# Tuning an antibody Fv against MraZ

The target is the transcriptional regulator MraZ from a Candidatus Aenigmatarchaeota archaeon, possibly just one domain of it. The site combines an acidic loop and its flanking strands with two helices and their adjoining loops.

Target sequence: MAGENFTFRGHFPVTFRDGKTRLPKKWLQAFPEGKAYALITSSEEDGAEYLGIYPRRNPDAKVELPVRNHVLHIDQEARRSLGIAYIDGSLTAVGMMDHAEFWDTGRLEAYMKSASFPHELLEKIHPRIS

Starting Fv: VH: EVQLQESGPSLVKPSQTLSLTCSVTGDPDIIGSYSWIRKFPGNKLEYMGYITYNGKTYYHPSLKSRISITRDTSKNQYYLQLNSVTTEDTATYYCASLNGDVWGAGTTVTVSS VL: DIVLTQSPATLSVTPGDSVSLSCRASQSVSGFLHWYQQKSHESPRLLIKYAKHRISGIPSRFSGSGSGTDFTLSINSVETEDFGMYFCQQISKKPWTFGGGTKLEIK

All structures and binding changes here come from computation, not experiment. H: and L: mark the antibody's heavy and light chains, numbered sequentially rather than by an antibody scheme. Unprefixed residues belong to the target.

Initially, the heavy chain reaches I40, the E44 to E49 stretch, and the region from Q76 to A85. The light chain covers D104 to S114 and also meets the acidic loop. Each round modifies the baseline, meaning the best design so far, and is compared with it.

## Round 1: L:W96->Y

L:W96->Y, in CDR-L3, is predicted to be tolerated. Tryptophan rests against D46 and G47. Tyrosine keeps the D46 contact and hydrogen bonds to the backbone of E45 and D46, so polar contact may compensate for the smaller ring. The baseline keeps tryptophan.

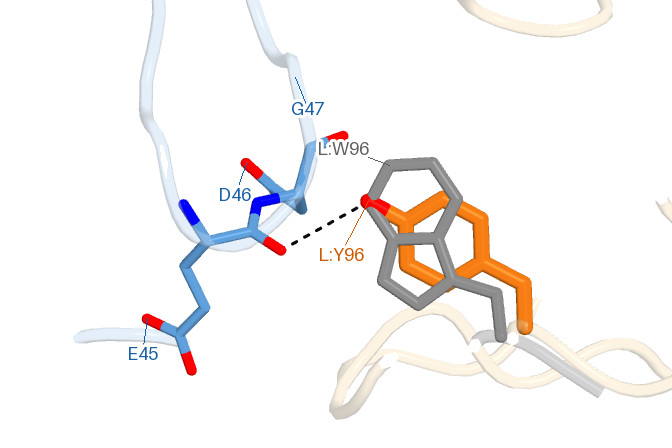
L:W96->Y beside E45, D46 and G47, with the old side chain gray, the new one orange and target residues blue. Each close-up shows one of several predicted models, with close polar atoms joined by dashes; only those that persist from model to model count as bonds in the text.

## Round 2: H:D27->E, L:G31->S, L:Y50->M

Combining H:D27->E, L:G31->S and L:Y50->M is predicted to be very damaging. In the baseline, H:D27 (CDR-H1) forms a salt bridge with R79, L:G31 (CDR-L1) grazes A110, and L:Y50 (CDR-L2) lies against D104, G106 and R107. The variant cannot be placed reliably, so its contacts are unknown. Losing the flat tyrosine ring is a plausible cause, though not an isolated one. None of the swaps is kept.

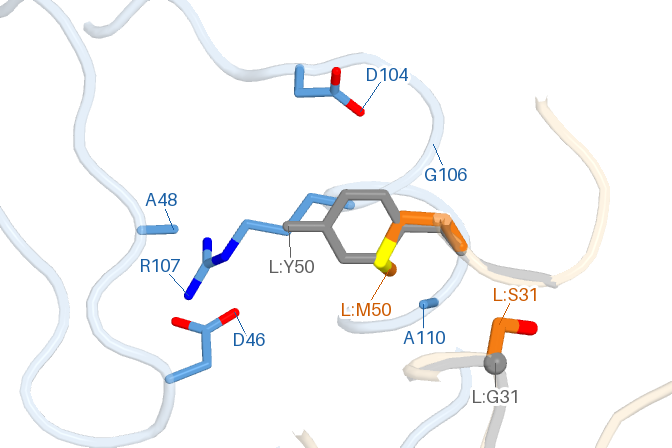
L:Y50->M and L:G31->S, overlaid on the earlier pose near D104, G106, R107 and A110.

## Round 3: H:D101->I, L:H53->Y

With H:D101->I and L:H53->Y, predicted affinity rises. H:101, in CDR-H3, makes no lasting target contact as either residue. In CDR-L2, tyrosine does what histidine did, touching G106 and hydrogen bonding to E109. The contacts don't explain the gain, and neither swap can claim it alone. Both enter the baseline.

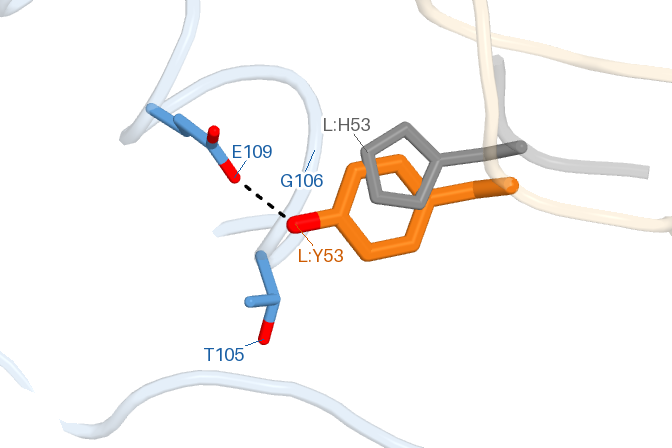
L:H53->Y with T105, G106 and E109.

## Round 4: H:D29->N, H:L98->F, L:Y50->K

The modelled interaction gets much weaker with H:D29->N, H:L98->F and L:Y50->K. Beforehand, H:D29 (CDR-H1) only brushes Q76, R79 and I84, H:L98 (CDR-H3) sits against G47, and L:Y50 covers D104, G106 and R107. No dependable pose emerges afterwards. Lysine would remove the ring and put positive charge near R107, but the other swaps could also contribute. The baseline stands.

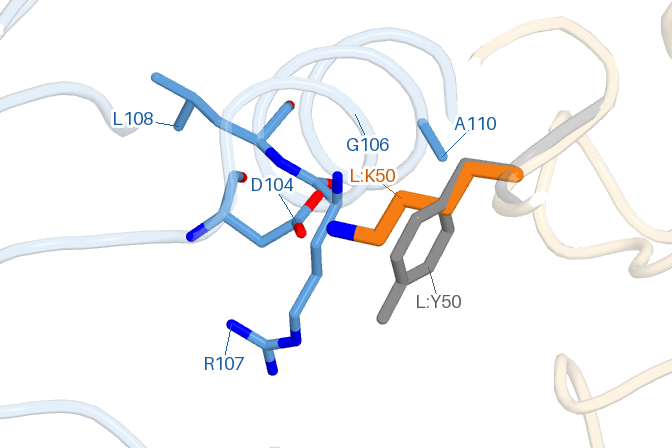
L:Y50->K, overlaid on the earlier pose near D104, G106 and R107.

## Round 5: H:I31->F

H:I31->F, in CDR-H1, leaves predicted affinity about the same. Isoleucine skims G83 and I84, while phenylalanine settles against G83, which H:Y53 now also reaches. Extra contact here apparently adds little, and the swap is dropped.

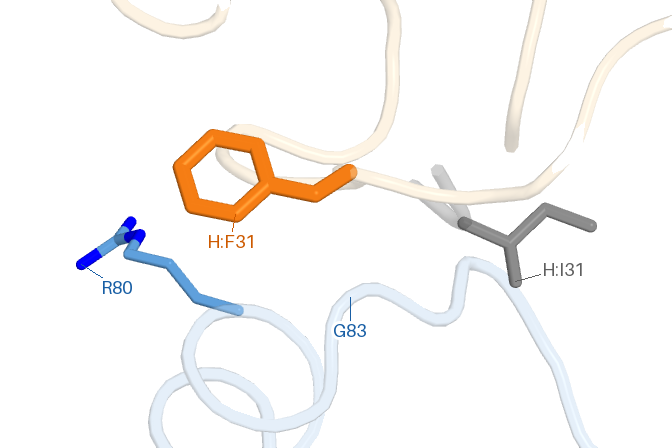
H:I31->F near R80 and G83, with the old binder overlaid on the new pose.

## Round 6: L:Y50->W

L:Y50->W is expected to hurt badly. The tyrosine fits against D104, G106 and R107, whereas the tryptophan variant has no trustworthy placement. This single swap shows that being aromatic is not enough: the start of this helix probably suits tyrosine's particular size and shape. It also strengthens the suspicion that L:50 mattered in rounds 2 and 4. Tyrosine stays.

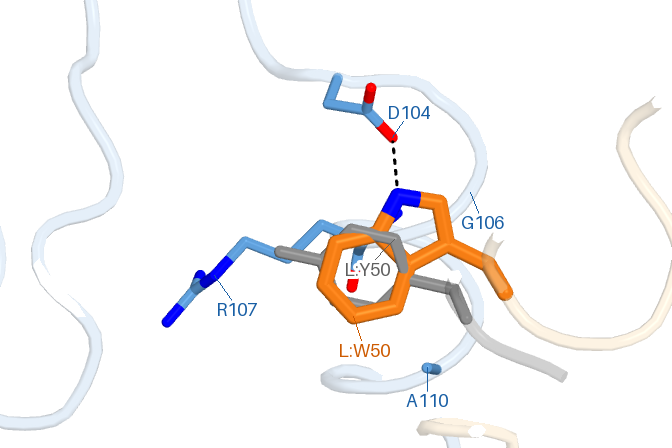
L:Y50->W with D104, G106, R107 and A110.

## Round 7: H:Y53->I, L:K94->V

Together, H:Y53->I and L:K94->V are predicted to be tolerated. H:Y53, in CDR-H2, contacts I40, T41 and E49 and hydrogen bonds to the I40 backbone. Isoleucine instead touches E49, G83 and I84, bonding to E49 through its own backbone. In CDR-L3, valine gives up lysine's hydrogen bond to the E44 backbone and only grazes E45. Elsewhere, L:Y53 gains contact with E109. Gains and losses may cancel, and the baseline is unchanged.

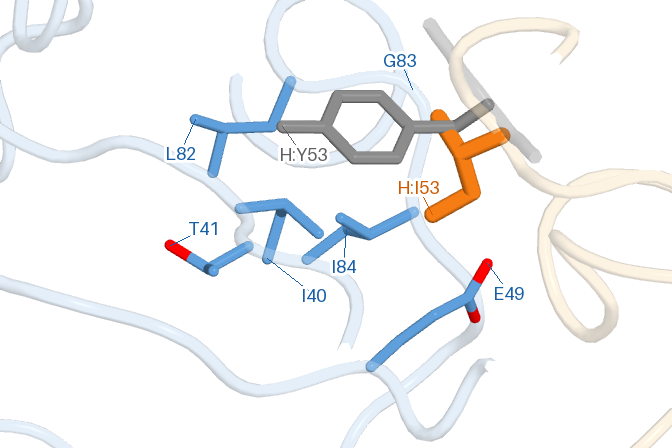
H:Y53->I among I40, T41, E49, G83 and I84.

## Round 8: H:S33->Y, L:F32->L

Pairing H:S33->Y with L:F32->L is predicted to impair binding severely. H:S33, in CDR-H1, had hydrogen bonded to E49, and L:F32, in CDR-L1, had leaned on A110 and Y111. The variant's pose is too uncertain to read. Tyrosine may crowd E49, leucine may cover the helix less well, or both. Neither is carried forward.

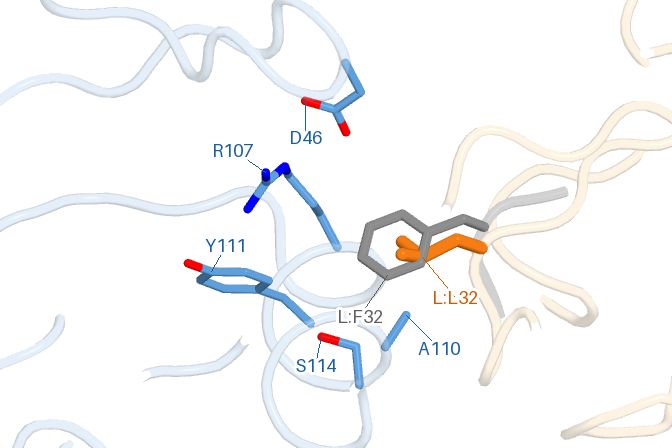
L:F32->L beside A110 and Y111.

## Round 9: H:D29->K, L:K49->G, L:K94->H

Predicted affinity falls sharply with H:D29->K, L:K49->G and L:K94->H. In the baseline, H:D29 lightly touches Q76, R79 and I84, the framework residue L:K49 forms a salt bridge with D104, and L:K94 bonds to the E44 backbone. The variant finds no convincing pose. Removing that salt bridge and bringing lysine toward R79 both look electrostatically unfavorable, but their effects can't be separated. All are discarded.

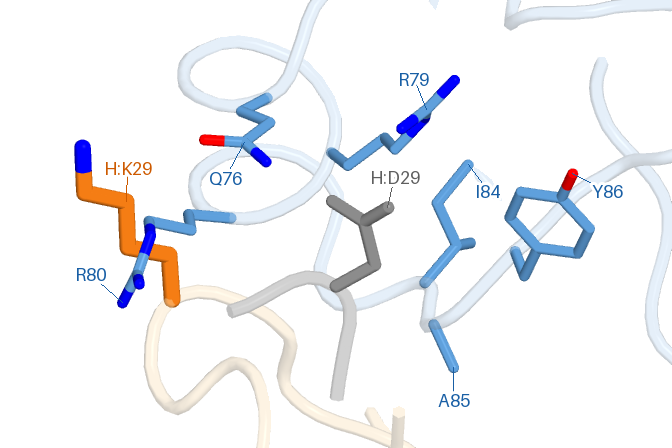
H:D29->K, overlaid on the earlier pose near Q76, R79, R80 and I84.

## Round 10: H:L98->W

H:L98->W is predicted to be advantageous. Where leucine meets only G47, tryptophan spreads across D46, G47 and A48 and hydrogen bonds to the D46 backbone. H:Y50, in CDR-H2, also gains a bond to that backbone. Glycine and alanine leave the main chain accessible, which probably suits a broad ring carrying a hydrogen bond donor. Tryptophan joins the baseline.

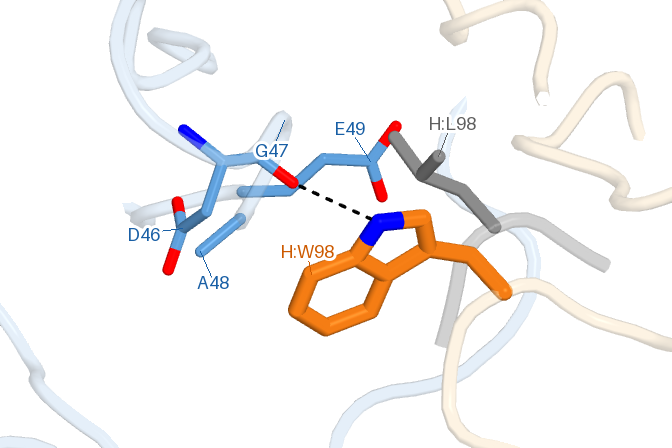
H:L98->W against D46, G47, A48 and E49.

## Round 11: H:I31->N

With H:I31->N, the modelled interaction hardly changes. Faint contacts with G83, I84 and A85 give way to firmer contact with G83 alone. Since both phenylalanine and a small polar residue are accommodated, this position seems undemanding. The baseline retains isoleucine.

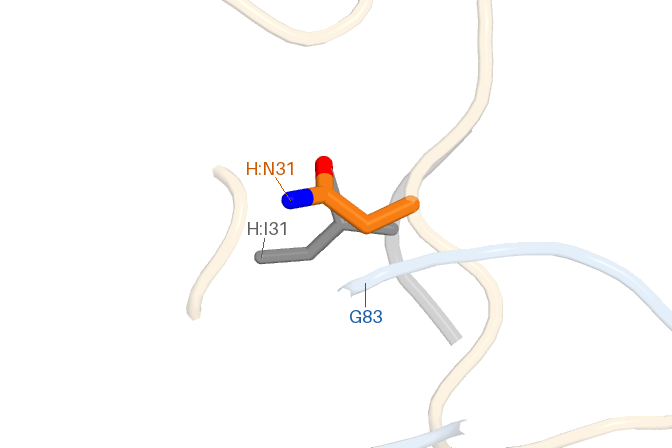
H:I31->N next to G83.

## Round 12: H:I30->L, H:I31->L

The CDR-H1 pair H:I30->L and H:I31->L is expected to neither help nor hurt. H:I30 nestles against R79, I84 and A85, while leucine just brushes the latter two. At H:31, already slight contact shrinks to A85. A snug fit here seems dispensable, but the swaps offer no gain and are set aside.

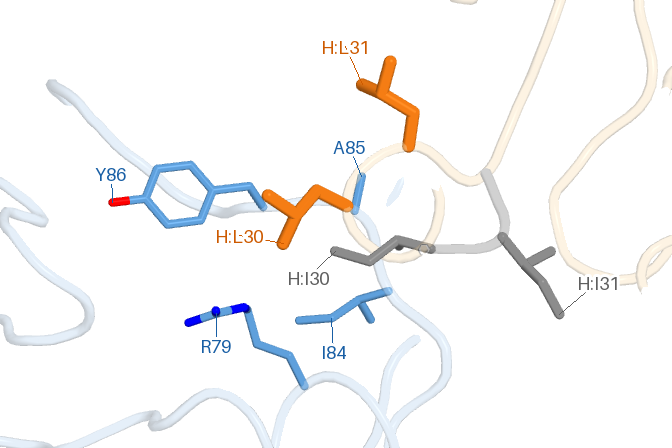
H:I30->L and H:I31->L near R79, I84 and A85, with the old binder overlaid on the new pose.

## Round 13: L:S30->D

L:S30->D, in CDR-L1, is predicted to be tolerated. Both residues touch S114, and the added charge finds no salt bridge partner. Elsewhere, H:Y50 loses its bond to the D46 backbone without an evident net cost. Serine remains.

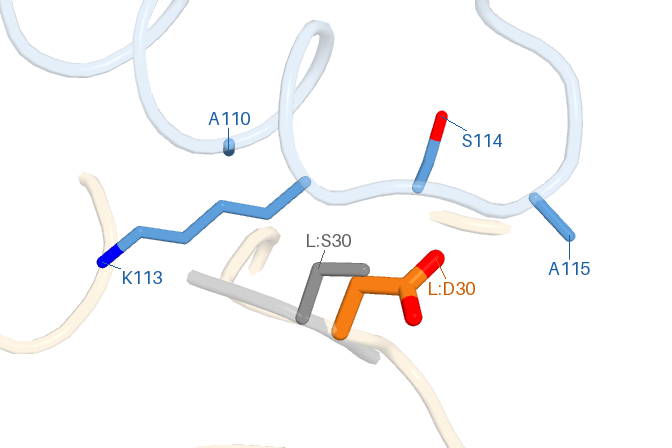
L:S30->D with A110, K113 and S114.

## Round 14: H:D27->I, H:Y50->F, L:F32->Y

The combination of H:D27->I, H:Y50->F and L:F32->Y is predicted to impair binding. H:27 trades a hydrogen bond with Q76 for contact with A85, while H:I30 shifts from A85 to G83. Phenylalanine at H:50 lies along E45, D46 and G47 but lacks tyrosine's bonds to the D46 and G47 backbone. L:Y32 keeps the A110 contact and replaces packing against Y111 with a bond to its backbone. The lost heavy-chain hydrogen bonds may outweigh that addition, though no swap is isolated. The baseline holds.

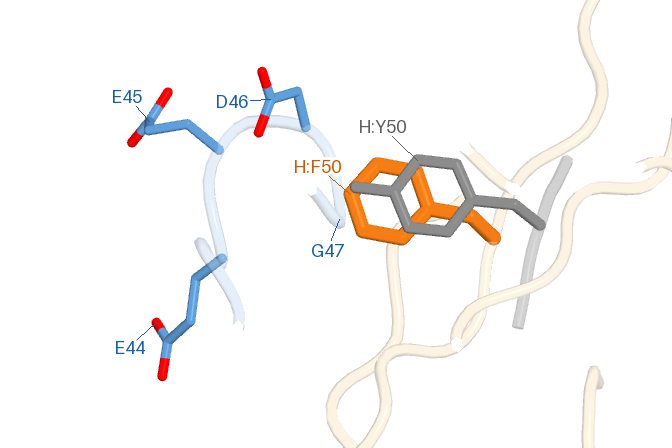
H:Y50->F beside E44, E45, D46 and G47.

## Round 15: H:G32->F

Predicted affinity is essentially unchanged by H:G32->F, in CDR-H1. Glycine scarcely reaches A85, whereas phenylalanine rests against it, and the H:S33 backbone gains a bond to E49. There is evidently room for a ring, but the added contacts bring no clear benefit. The swap isn't kept.

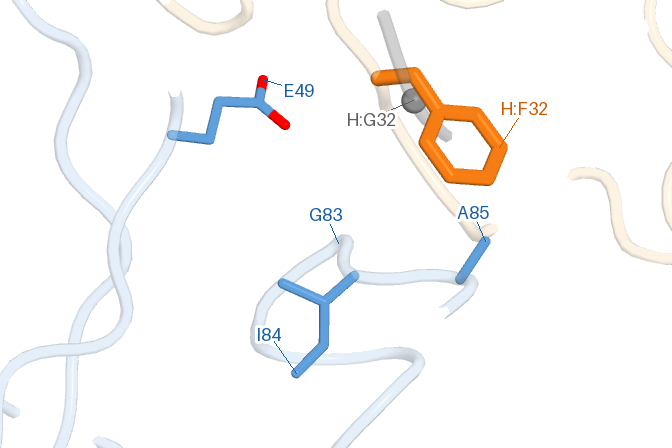
H:G32->F near E49, G83, I84 and A85.

## Round 16: H:P28->Y

H:P28->Y, also in CDR-H1, is expected to make little difference. Neither residue engages the target consistently, which likely accounts for the indifference. Proline stays.

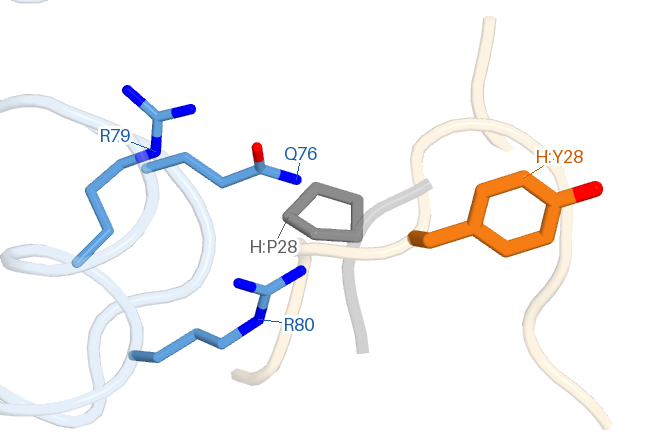
H:P28->Y with Q76, R79 and R80.

## Round 17: H:S33->A, H:Y53->I, L:G31->S

The modelled interaction gets stronger with H:S33->A, H:Y53->I and L:G31->S. H:S33 had hydrogen bonded to E49, and alanine now sits against it and bonds through its backbone. H:I53 keeps tyrosine's contacts with I40 and E49, adds G83, and offers E49 its own backbone bond. L:S31 firms up glycine's faint contact with A110 and bonds to K113, while L:S30 gains a bond to the A110 backbone.

Compact side chains may let E49 reach the heavy chain's backbone more easily, but credit belongs to the set, particularly as H:Y53->I and L:G31->S appeared earlier in combinations that brought no gain. All three are adopted.

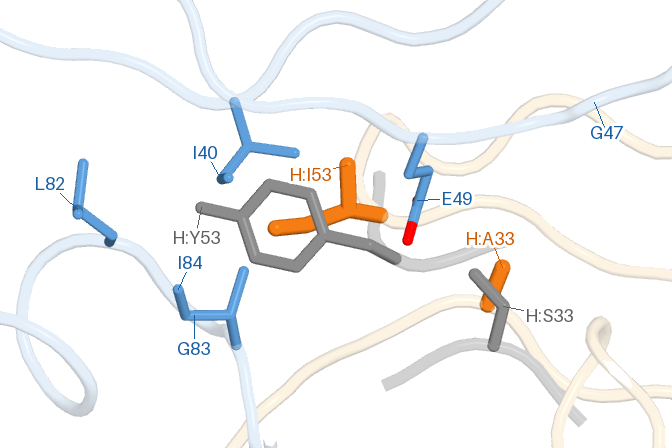
H:Y53->I and H:S33->A around I40, E49 and G83.

## The resulting design

The best design comes from round 17 and carries H:S33->A, H:Y53->I, H:L98->W, H:D101->I, L:G31->S and L:H53->Y. Its interface is modelled with confidence, and it is predicted to bind far better than the starting Fv.

Final Fv: VH: EVQLQESGPSLVKPSQTLSLTCSVTGDPDIIGAYSWIRKFPGNKLEYMGYITINGKTYYHPSLKSRISITRDTSKNQYYLQLNSVTTEDTATYYCASWNGIVWGAGTTVTVSS VL: DIVLTQSPATLSVTPGDSVSLSCRASQSVSSFLHWYQQKSHESPRLLIKYAKYRISGIPSRFSGSGSGTDFTLSINSVETEDFGMYFCQQISKKPWTFGGGTKLEIK

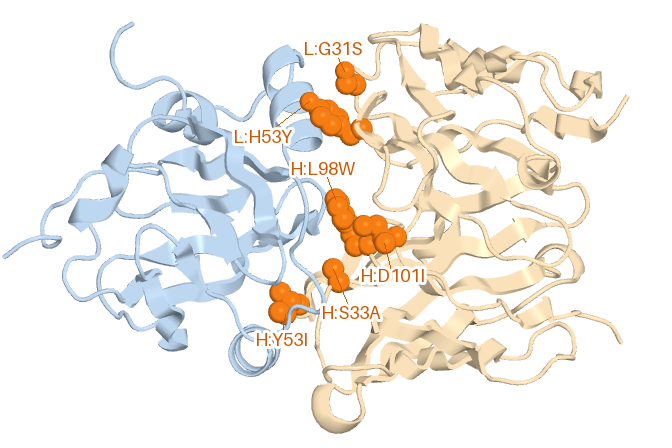
The whole final complex, with the target pale blue, the binder pale orange and side chains that differ from the start as orange spheres.

## What this target wants

Along the acidic loop and adjoining strand, the predictions favor aromatics that can hydrogen bond to the target's backbone. H:W98 across D46 to A48 is the best-supported gain. H:Y50 bonds to the same stretch, and L:96 accepts tryptophan or tyrosine. H:K56 supplies a positive partner for E44, although it was never varied. Around E49, the favored combination has small H:A33 and branched H:I53, both bonding through their backbones.

From D104 to S114, the predictions favor tyrosine at L:50 above all. The accompanying residues, supported less directly, are lysine at L:49 for D104, lysine at L:52 and tyrosine at L:53 for E109, phenylalanine at L:32 for A110 and Y111, and serine at L:31 for K113.

The clearest thing to avoid is replacing L:Y50, even with tryptophan. Bulk at H:33, leucine at L:32, lysine at H:29, removal of L:K49 and loss of the polar groups at H:27 and H:50 are also suspect, though only tested in combinations. H:28, H:30 to H:32 and L:30 accept the swaps tried, with little predicted reward.